Researcher: The target is an HNH endonuclease, possibly just one domain of it, with this sequence: MKSVIGVYLDNSDFFYHRARFLDAIEMIESGFKEYRLAHDDLEALQGNSVFTLQAKALCKSRIDIASKKIERGMSWLRTAEINMGQWYGENLENKRTFVNVENLKDY

The starting nanobody, numbered sequentially along its chain, is: QVQLVESGGGLVQAGGSLRLSCTASGYTLSRFIVAWYRQAPGKERELVAAILSDSVALYADSVKGRFTISRDNTKNTVSLQMDSLKPEDTAVYYCNAFRYNPETLKTEDFWGQGTQVTVSS

Modelled complex:
């Protein structure tokens, strides 16, 4: 696939969606870190005292929240990837049509 | 190796305040559950407060509203702020740090030596 010379610089939609892609990566990584901390806390808690059962319940809730954060981040990641692909395709198509008017820019 | 060093104990009048600190060396407390226990003469050791690795705190009913446990990972310290102290809070207070280590598949469990808190009427 060849690069198109003369691509427009003001492309807020592409860079907006690229930023959302990077935000999604950060959310996913944060979610995995939170999941691991909660899982390790849960594994460390021993016995059946009222206090221990309350702590275990909090850890299970933390795991659920982290899992949903990861799932949300994965969904955002997929959406941002699709939107970037659509923007790139539209702008390449427009650029080829625009450049195709003249030989130096046809290619 | 982990060492836990407790500080902040002492003698205080009823209604007063103390701040206990538990600082680790050789280890980061950020992945540990940290708990404060106390043991008065002739009584069993009892759990007072605990803070999970995400800094969520739990308290015994006898200290709710009066004690606050907090974590400062930048200082590798867990603190117990004790307000509205009563004579029945008189005890030796112990710091305990424990966690599951997924790399070794073992629980790590460390104790401080204890610090005396005495609340006079």
């Amino acid at each position: 696939m060849k690069s198109v010379i003369g691509v427009y610089l003001d492309n807020s939609d592409f860079f907006y969606h690229r930023a959302r892609f990077l935000d999604a990566i950060e959310m996913i990584e944060s979610g995995f870190k939170e999941y691991r901390l909660a899982h390790d806390d849960l594994e460390a808690l021993q016995g059946n005292s009222v206090f221990t059962l309350q702590a275990k319940a909090l850890c299970k809730s933390r795991i659920d929240i982290a899992s949903k954060k990861i799932e949300r981040g994965m969904s955002w990641l997929r959406t941002a990837e699709i939107n970037m692909g659509q923007w790139y395709g539209e702008n390449l198509e427009n650029k080829r049509t625009f450049v195709n008017v003249e030989n130096l820019k046809d290619y | 190796q982990v060492q836990l060093v407790e500080s902040g104990g002492g003698l205080v009048q009823a209604g007063g305040s103390l701040r206990l600190s538990c600082t680790a060396s050789g280890y980061t407390l950020s992945r540990f559950i940290v708990a404060w226990y106390r043991q008065a003469p002739g009584k069993e050791r009892e759990l007072v407060a605990a803070i999970l690795s995400d800094s969520v705190a739990l308290y015994a009913d006898s200290v709710k509203g009066r004690f606050t446990i907090s974590r400062d990972n930048t200082k590798n310290t867990v603190s117990l702020q004790m307000d509205s102290l009563k004579p029945e809070d008189t005890a030796v207070y112990y710091c305990n740090a424990f966690r599951y280590n997924p790399e070794t598949l073992k629980t790590e469990d460390f104790w401080g030596q204890g610090t005396q808190v005495t609340v006079s009427s």

Modeller: All structures and binding changes here are a model's predictions, not experimental observations.

Researcher: The first variant swaps P to V at position 102, in the binder's CDR3, where proline rests against the target's D40. What happens?

Modeller: It is predicted to be severely damaging, and no reliable binding pose emerges. A branched, greasy side chain may sit poorly beside the charged aspartate or distort the loop.

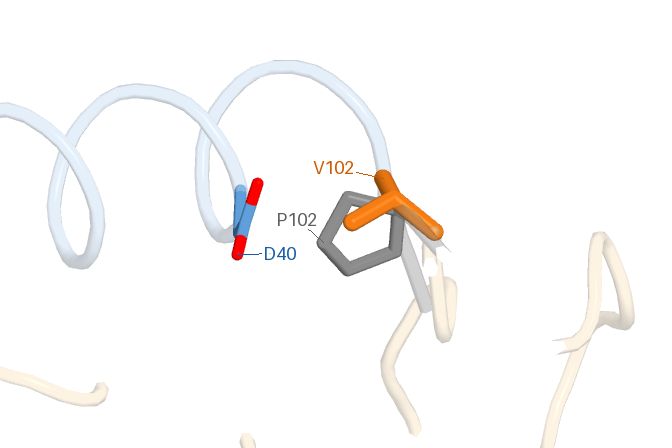
P to V at position 102, overlaid on the parent's pose near D40, with the old side chain gray, the new one orange and target residues blue. The close-ups each come from a single predicted structure, whose polar contacts are dashed; the text goes by what most predictions agree on, which may be fewer bonds.

Researcher: What about S to T at position 53, in CDR2? Serine hydrogen-bonds to the target's D41 and R62, and its backbone also bonds to D41.

Modeller: This swap is predicted to be highly damaging, leaving the complex without a dependable structure. Threonine keeps the hydroxyl but adds a methyl, so I suspect this polar site has little spare room.

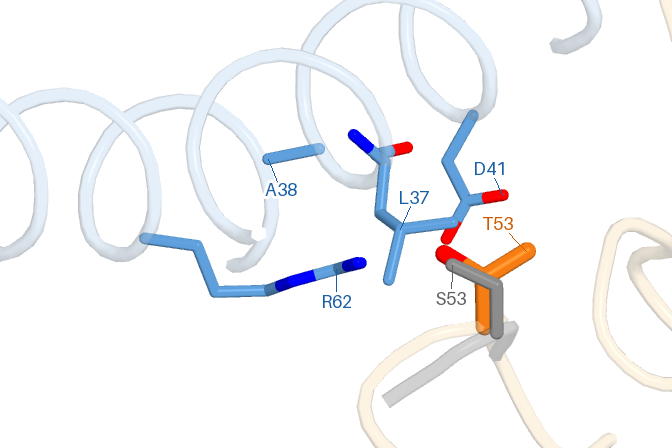
S to T at position 53, overlaid on the parent's pose, with target L37, A38, D41 and R62.

Researcher: Binder L58, in CDR2, lies against F51, A55 and the target's own L58. Suppose we swap L to G at position 58?

Modeller: That is predicted to be very damaging, and the binder cannot be placed with confidence. Glycine has no side chain, so it probably leaves this hydrophobic patch on the target's helix uncovered.

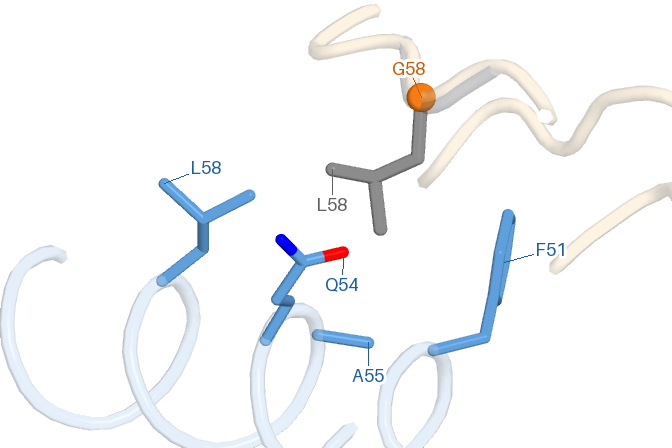
L to G at position 58, overlaid on the parent's pose, with target F51, Q54, A55 and L58.

Researcher: And F to Y at position 98? This CDR3 phenylalanine presses on the target's A44 and L45.

Modeller: The swap is predicted to be damaging. Tyrosine still meets A44 but loses L45. Its hydroxyl may be awkward in these nonpolar surroundings, shifting the ring away from the leucine.

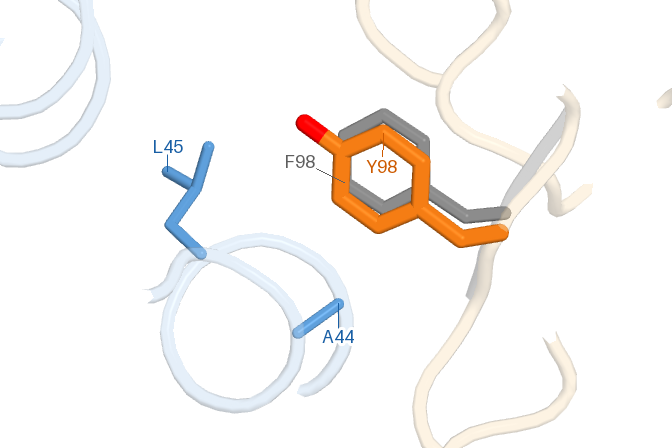
F to Y at position 98, beside target A44 and L45.

Researcher: The binder's Y59, in CDR2, has no consistent contact with the target. How does Y to G at position 59 fare?

Modeller: It is predicted to be strongly damaging, with no credible pose. Direct contacts don't explain this. The ring may brace the strand carrying the binder's L58, which glycine would make more flexible.

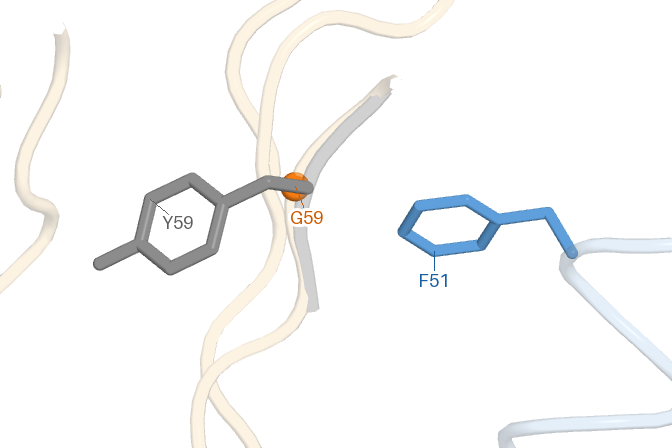
Y to G at position 59, overlaid on the parent's pose, with target F51.

Researcher: Consider D to S at position 54. That CDR2 aspartate lies against the target's R62 and forms a salt bridge with it.

Modeller: This variant is predicted to be damaging. Serine only grazes D41 and R62. Binder S53 also loses its hydrogen bond to R62, and binder L52 its contact with target L58. The charge pair probably anchors the surrounding loop.

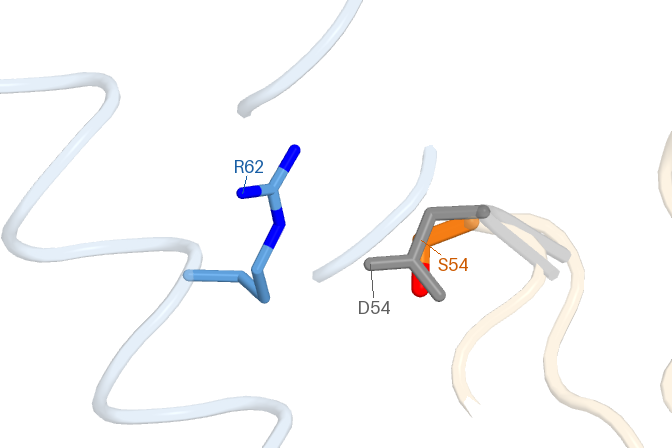
D to S at position 54, beside target R62.

Researcher: What about L to S at position 58, replacing the leucine that covers target F51, A55 and L58?

Modeller: Serine is predicted to be severely damaging and gives no trustworthy complex. A small polar group is presumably a poor substitute for leucine's hydrophobic bulk, which agrees with the glycine result.

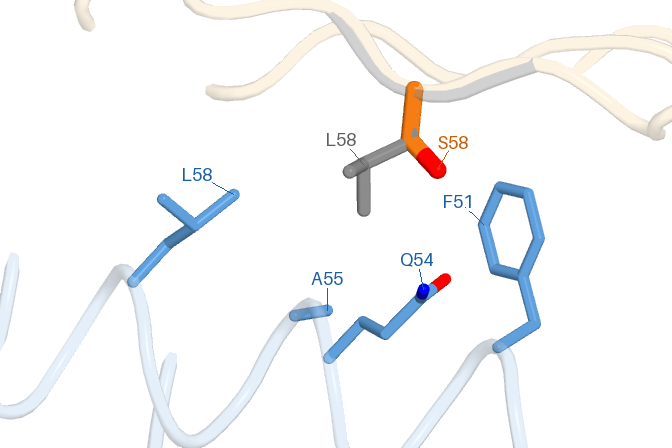
L to S at position 58, overlaid on the parent's pose, with target F51, Q54, A55 and L58.

Researcher: In CDR3, tyrosine lies across the target's D40, E43 and A44. What does Y to F at position 100 do?

Modeller: Removing that hydroxyl is predicted to be highly damaging, and the pose becomes uncertain. The parent sequence shows no hydrogen bond from it to the target, so the cause is unclear. A polar tip may simply suit these acidic neighbours.

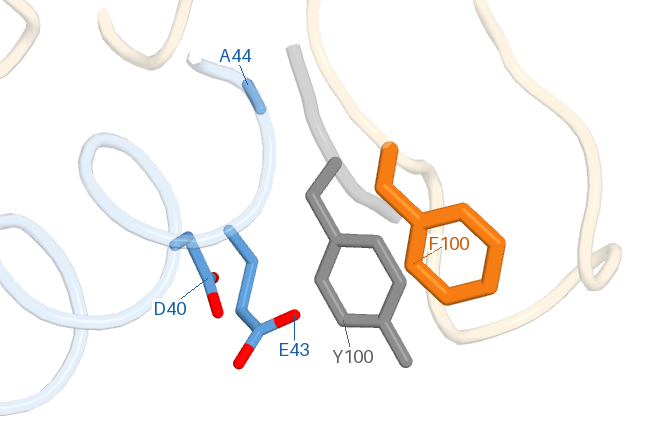
Y to F at position 100, overlaid on the parent's pose, with target D40, E43 and A44.

Researcher: And L to P at position 58, again replacing the leucine against target F51, A55 and L58?

Modeller: It is predicted to be very damaging, with no convincing placement. Proline is nonpolar but short, and can disrupt a strand. Like glycine and serine, it probably lacks the reach to cover the patch.

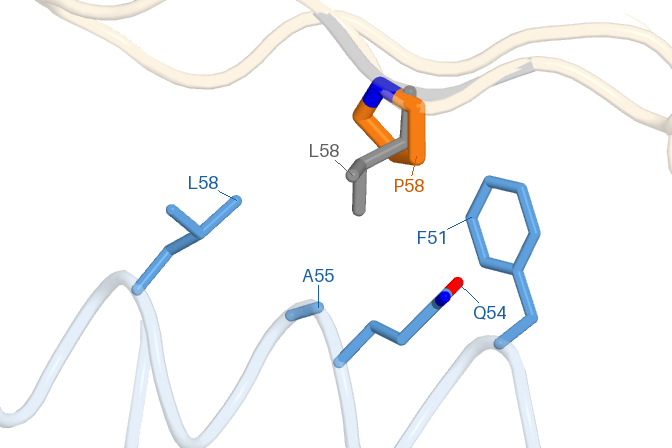
L to P at position 58, overlaid on the parent's pose, with target F51, Q54, A55 and L58.

Researcher: Take Y to F at position 59, where tyrosine makes no lasting target contact.

Modeller: This is predicted to be tolerated, with essentially no change, so the parent sequence stays. Phenylalanine makes no lasting contact either, and binder L52 loses touch with target L58. Compared with glycine, it suggests that the ring matters and the hydroxyl is dispensable.

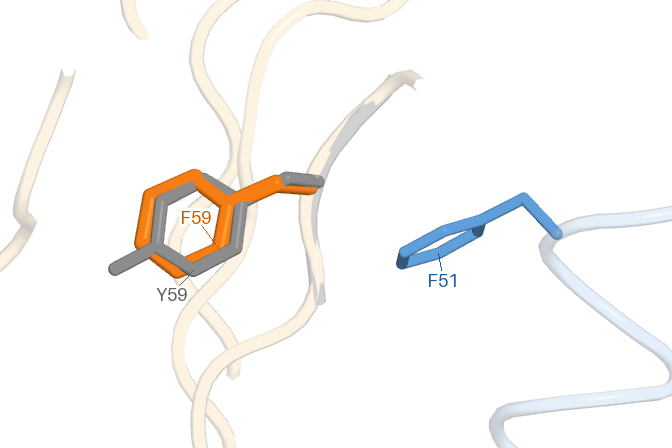
Y to F at position 59, with target F51.

Researcher: How about S to E at position 53, the serine hydrogen-bonded to target D41 and R62?

Modeller: Glutamate is predicted to be strongly damaging, and no reliable pose forms. It could in principle pair with R62, but it brings negative charge toward D41. As with threonine, crowding may be the underlying problem.

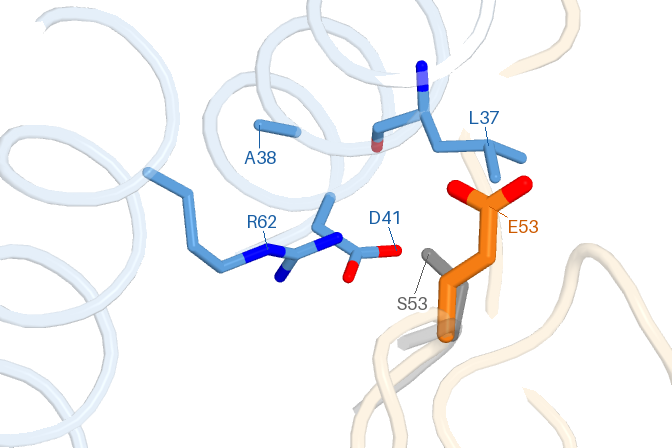
S to E at position 53, overlaid on the parent's pose, with target L37, A38, D41 and R62.

Researcher: In CDR1, isoleucine nestles against the target's D41 and L45. What follows from I to T at position 33?

Modeller: The swap is predicted to be severely damaging, leaving the binder's placement unresolved. Threonine keeps the branching near the backbone but is smaller and polar, which likely weakens packing against L45.

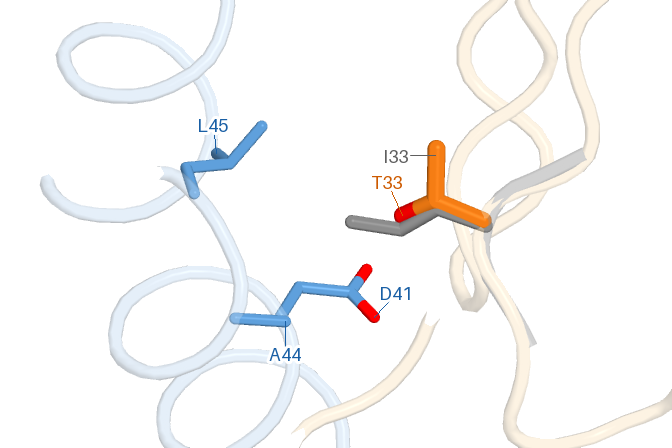
I to T at position 33, overlaid on the parent's pose, with target D41, A44 and L45.

Researcher: Then I to L at position 33, replacing that same isoleucine beside target D41 and L45?

Modeller: Leucine too is predicted to be highly damaging, without a dependable complex. It matches isoleucine in size and greasiness but branches farther out. Together, the two swaps suggest this site needs both hydrophobicity and a particular shape.

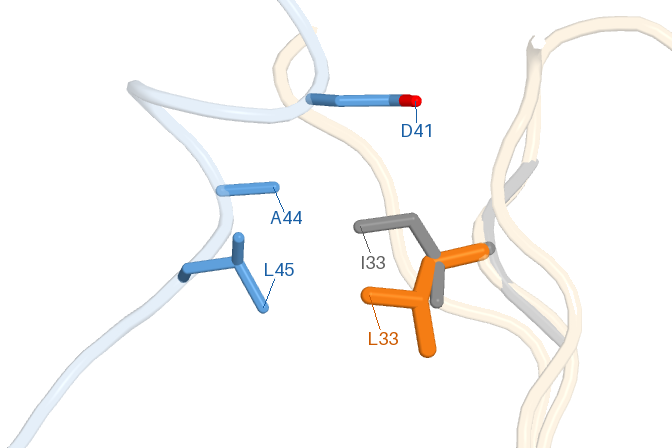
I to L at position 33, overlaid on the parent's pose, with target D41, A44 and L45.

Researcher: The binder's T107, in CDR3, has no stable contact with the target. What about T to H at position 107?

Modeller: It is predicted to be advantageous, and this variant becomes the parent sequence. Histidine leans on Q46, in a target loop, and hydrogen-bonds to it, although binder Y100 loses contact with D40. The longer polar side chain apparently reaches an amide that threonine cannot.

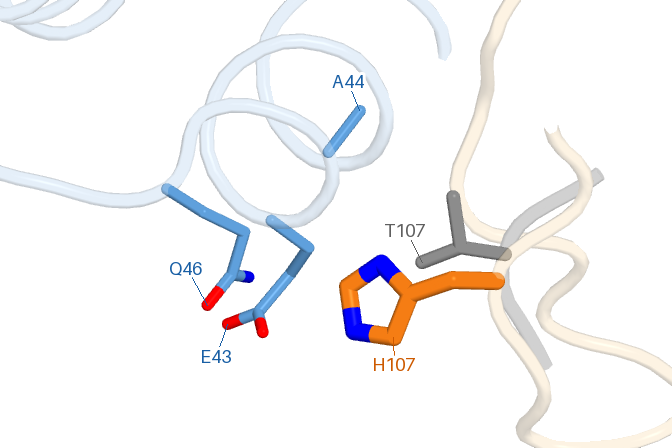
T to H at position 107, with target E43, A44 and Q46.

Researcher: With H107 in place, how does P to S at position 102 do? Proline still touches the target's D40.

Modeller: The swap is predicted to be tolerated, making no real difference, and is not carried forward. Serine hydrogen-bonds to target R36 and D40, and binder Y100 regains D40. Those gains may offset the loss of proline's rigidity, whereas valine's side chain offers no such bonds.

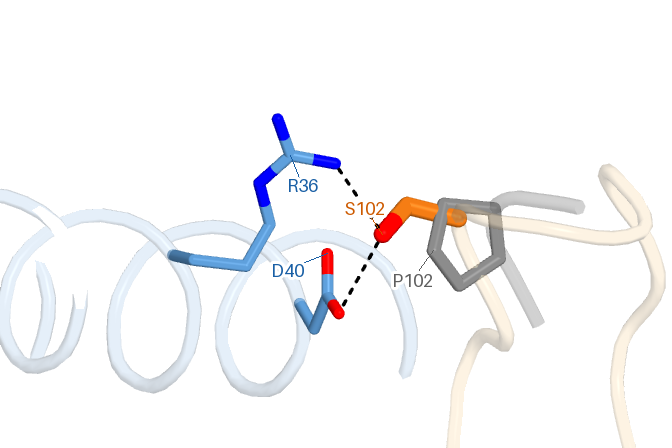
P to S at position 102, beside target R36 and D40.

Researcher: And E to D at position 103? This CDR3 glutamate makes no persistent target contact.

Modeller: Shortening it is predicted to be tolerated, with a neutral effect, and the parent sequence keeps glutamate. Aspartate also stays clear of the target and preserves the charge, so the interface probably notices little.

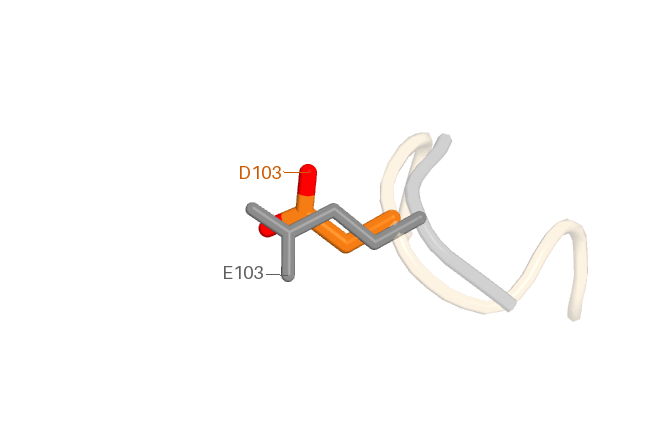
E to D at position 103, with no target residue close enough to draw.

Researcher: In CDR2, valine just brushes the target's L58. What comes of V to S at position 56?

Modeller: This swap is predicted to be advantageous and joins H107 in the parent sequence. Serine only skims target L58 and R62, but binder D54 no longer sits close to the like-charged target D41. The benefit may come from a loop adjustment that eases this repulsion.

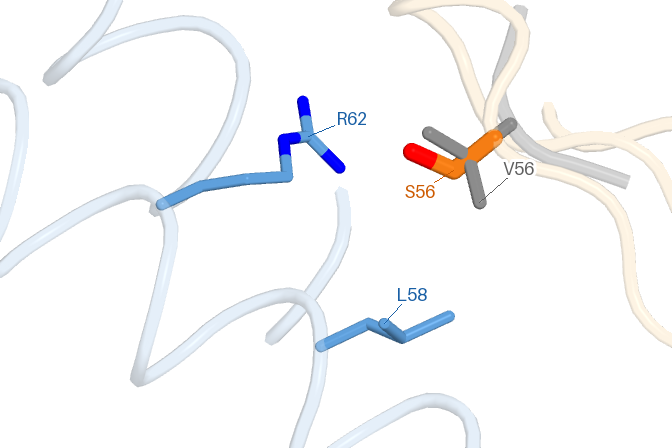
V to S at position 56, near target L58 and R62.

Researcher: What about R to L at position 99, a CDR3 arginine in only glancing contact with the target's A44?

Modeller: That is predicted to be very damaging, and no credible pose remains. So light a contact doesn't account for it. Arginine may support the loop presenting binder F98 and Y100, or its charge may complement the acidic target surface.

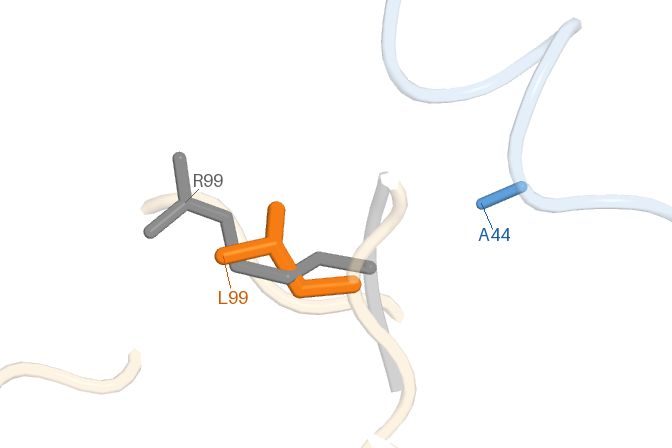
R to L at position 99, overlaid on the parent's pose, with target A44.

Researcher: With both S56 and H107 present, what does P to S at position 102 do to the proline resting on target D40?

Modeller: Again it is predicted to be tolerated, with no clear gain or loss, so proline stays. Serine bonds to target R36 and D40, and binder E103 gains a salt bridge with R36. Exposed polar groups compete with water, so these extra bonds may bring little net benefit.

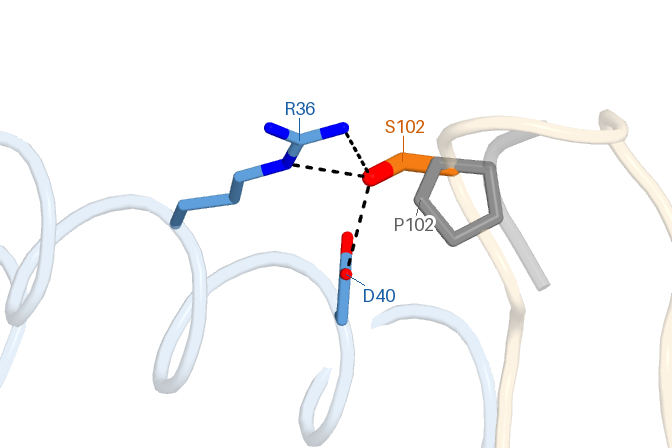
P to S at position 102, with target R36 and D40.

Researcher: Which design is best overall?

Modeller: The one carrying T to H at position 107 and V to S at position 56. It is predicted to be far better than the start, though its modelled interface is only moderately certain. Its sequence is: QVQLVESGGGLVQAGGSLRLSCTASGYTLSRFIVAWYRQAPGKERELVAAILSDSSALYADSVKGRFTISRDNTKNTVSLQMDSLKPEDTAVYYCNAFRYNPETLKHEDFWGQGTQVTVSS

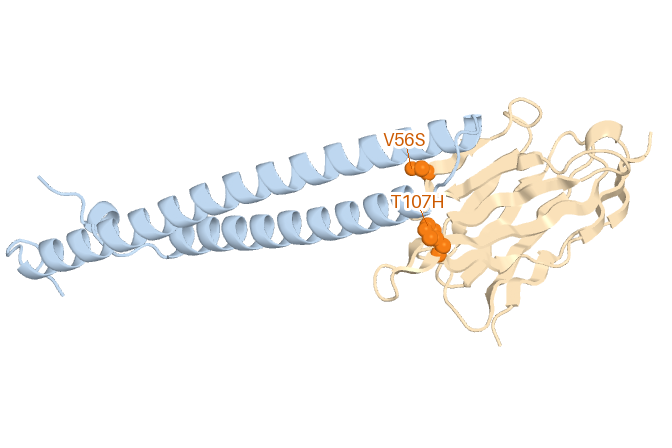
The final complex, with the target pale blue, the binder pale orange and the changed side chains as orange spheres.

Researcher: So what does this target want from a binder?

Modeller: The predictions favor hydrophobic cover for two patches. Binder L58, alongside L47 and L52, covers the patch formed by target F51, A55 and L58. Binder I33 and F98 meet target L45, where isoleucine's shape and a plain aromatic ring are preferred.

Around the target's D41 and R62, they favor a small hydrogen-bonding serine at binder position 53, an aspartate at 54 for the salt bridge, and serine over valine at 56. In CDR3, they favor tyrosine at 100 against target E43 and A44, proline or serine at 102 beside D40, and histidine at 107 to reach Q46.

They argue against shortening binder L58, enlarging S53, removing the charge at 54 or placing valine at 102. Even adding a hydroxyl at 98 or removing one at 100 is predicted to hurt binding. They also favor keeping an aromatic ring at 59 and arginine at 99, although neither makes much contact with the target.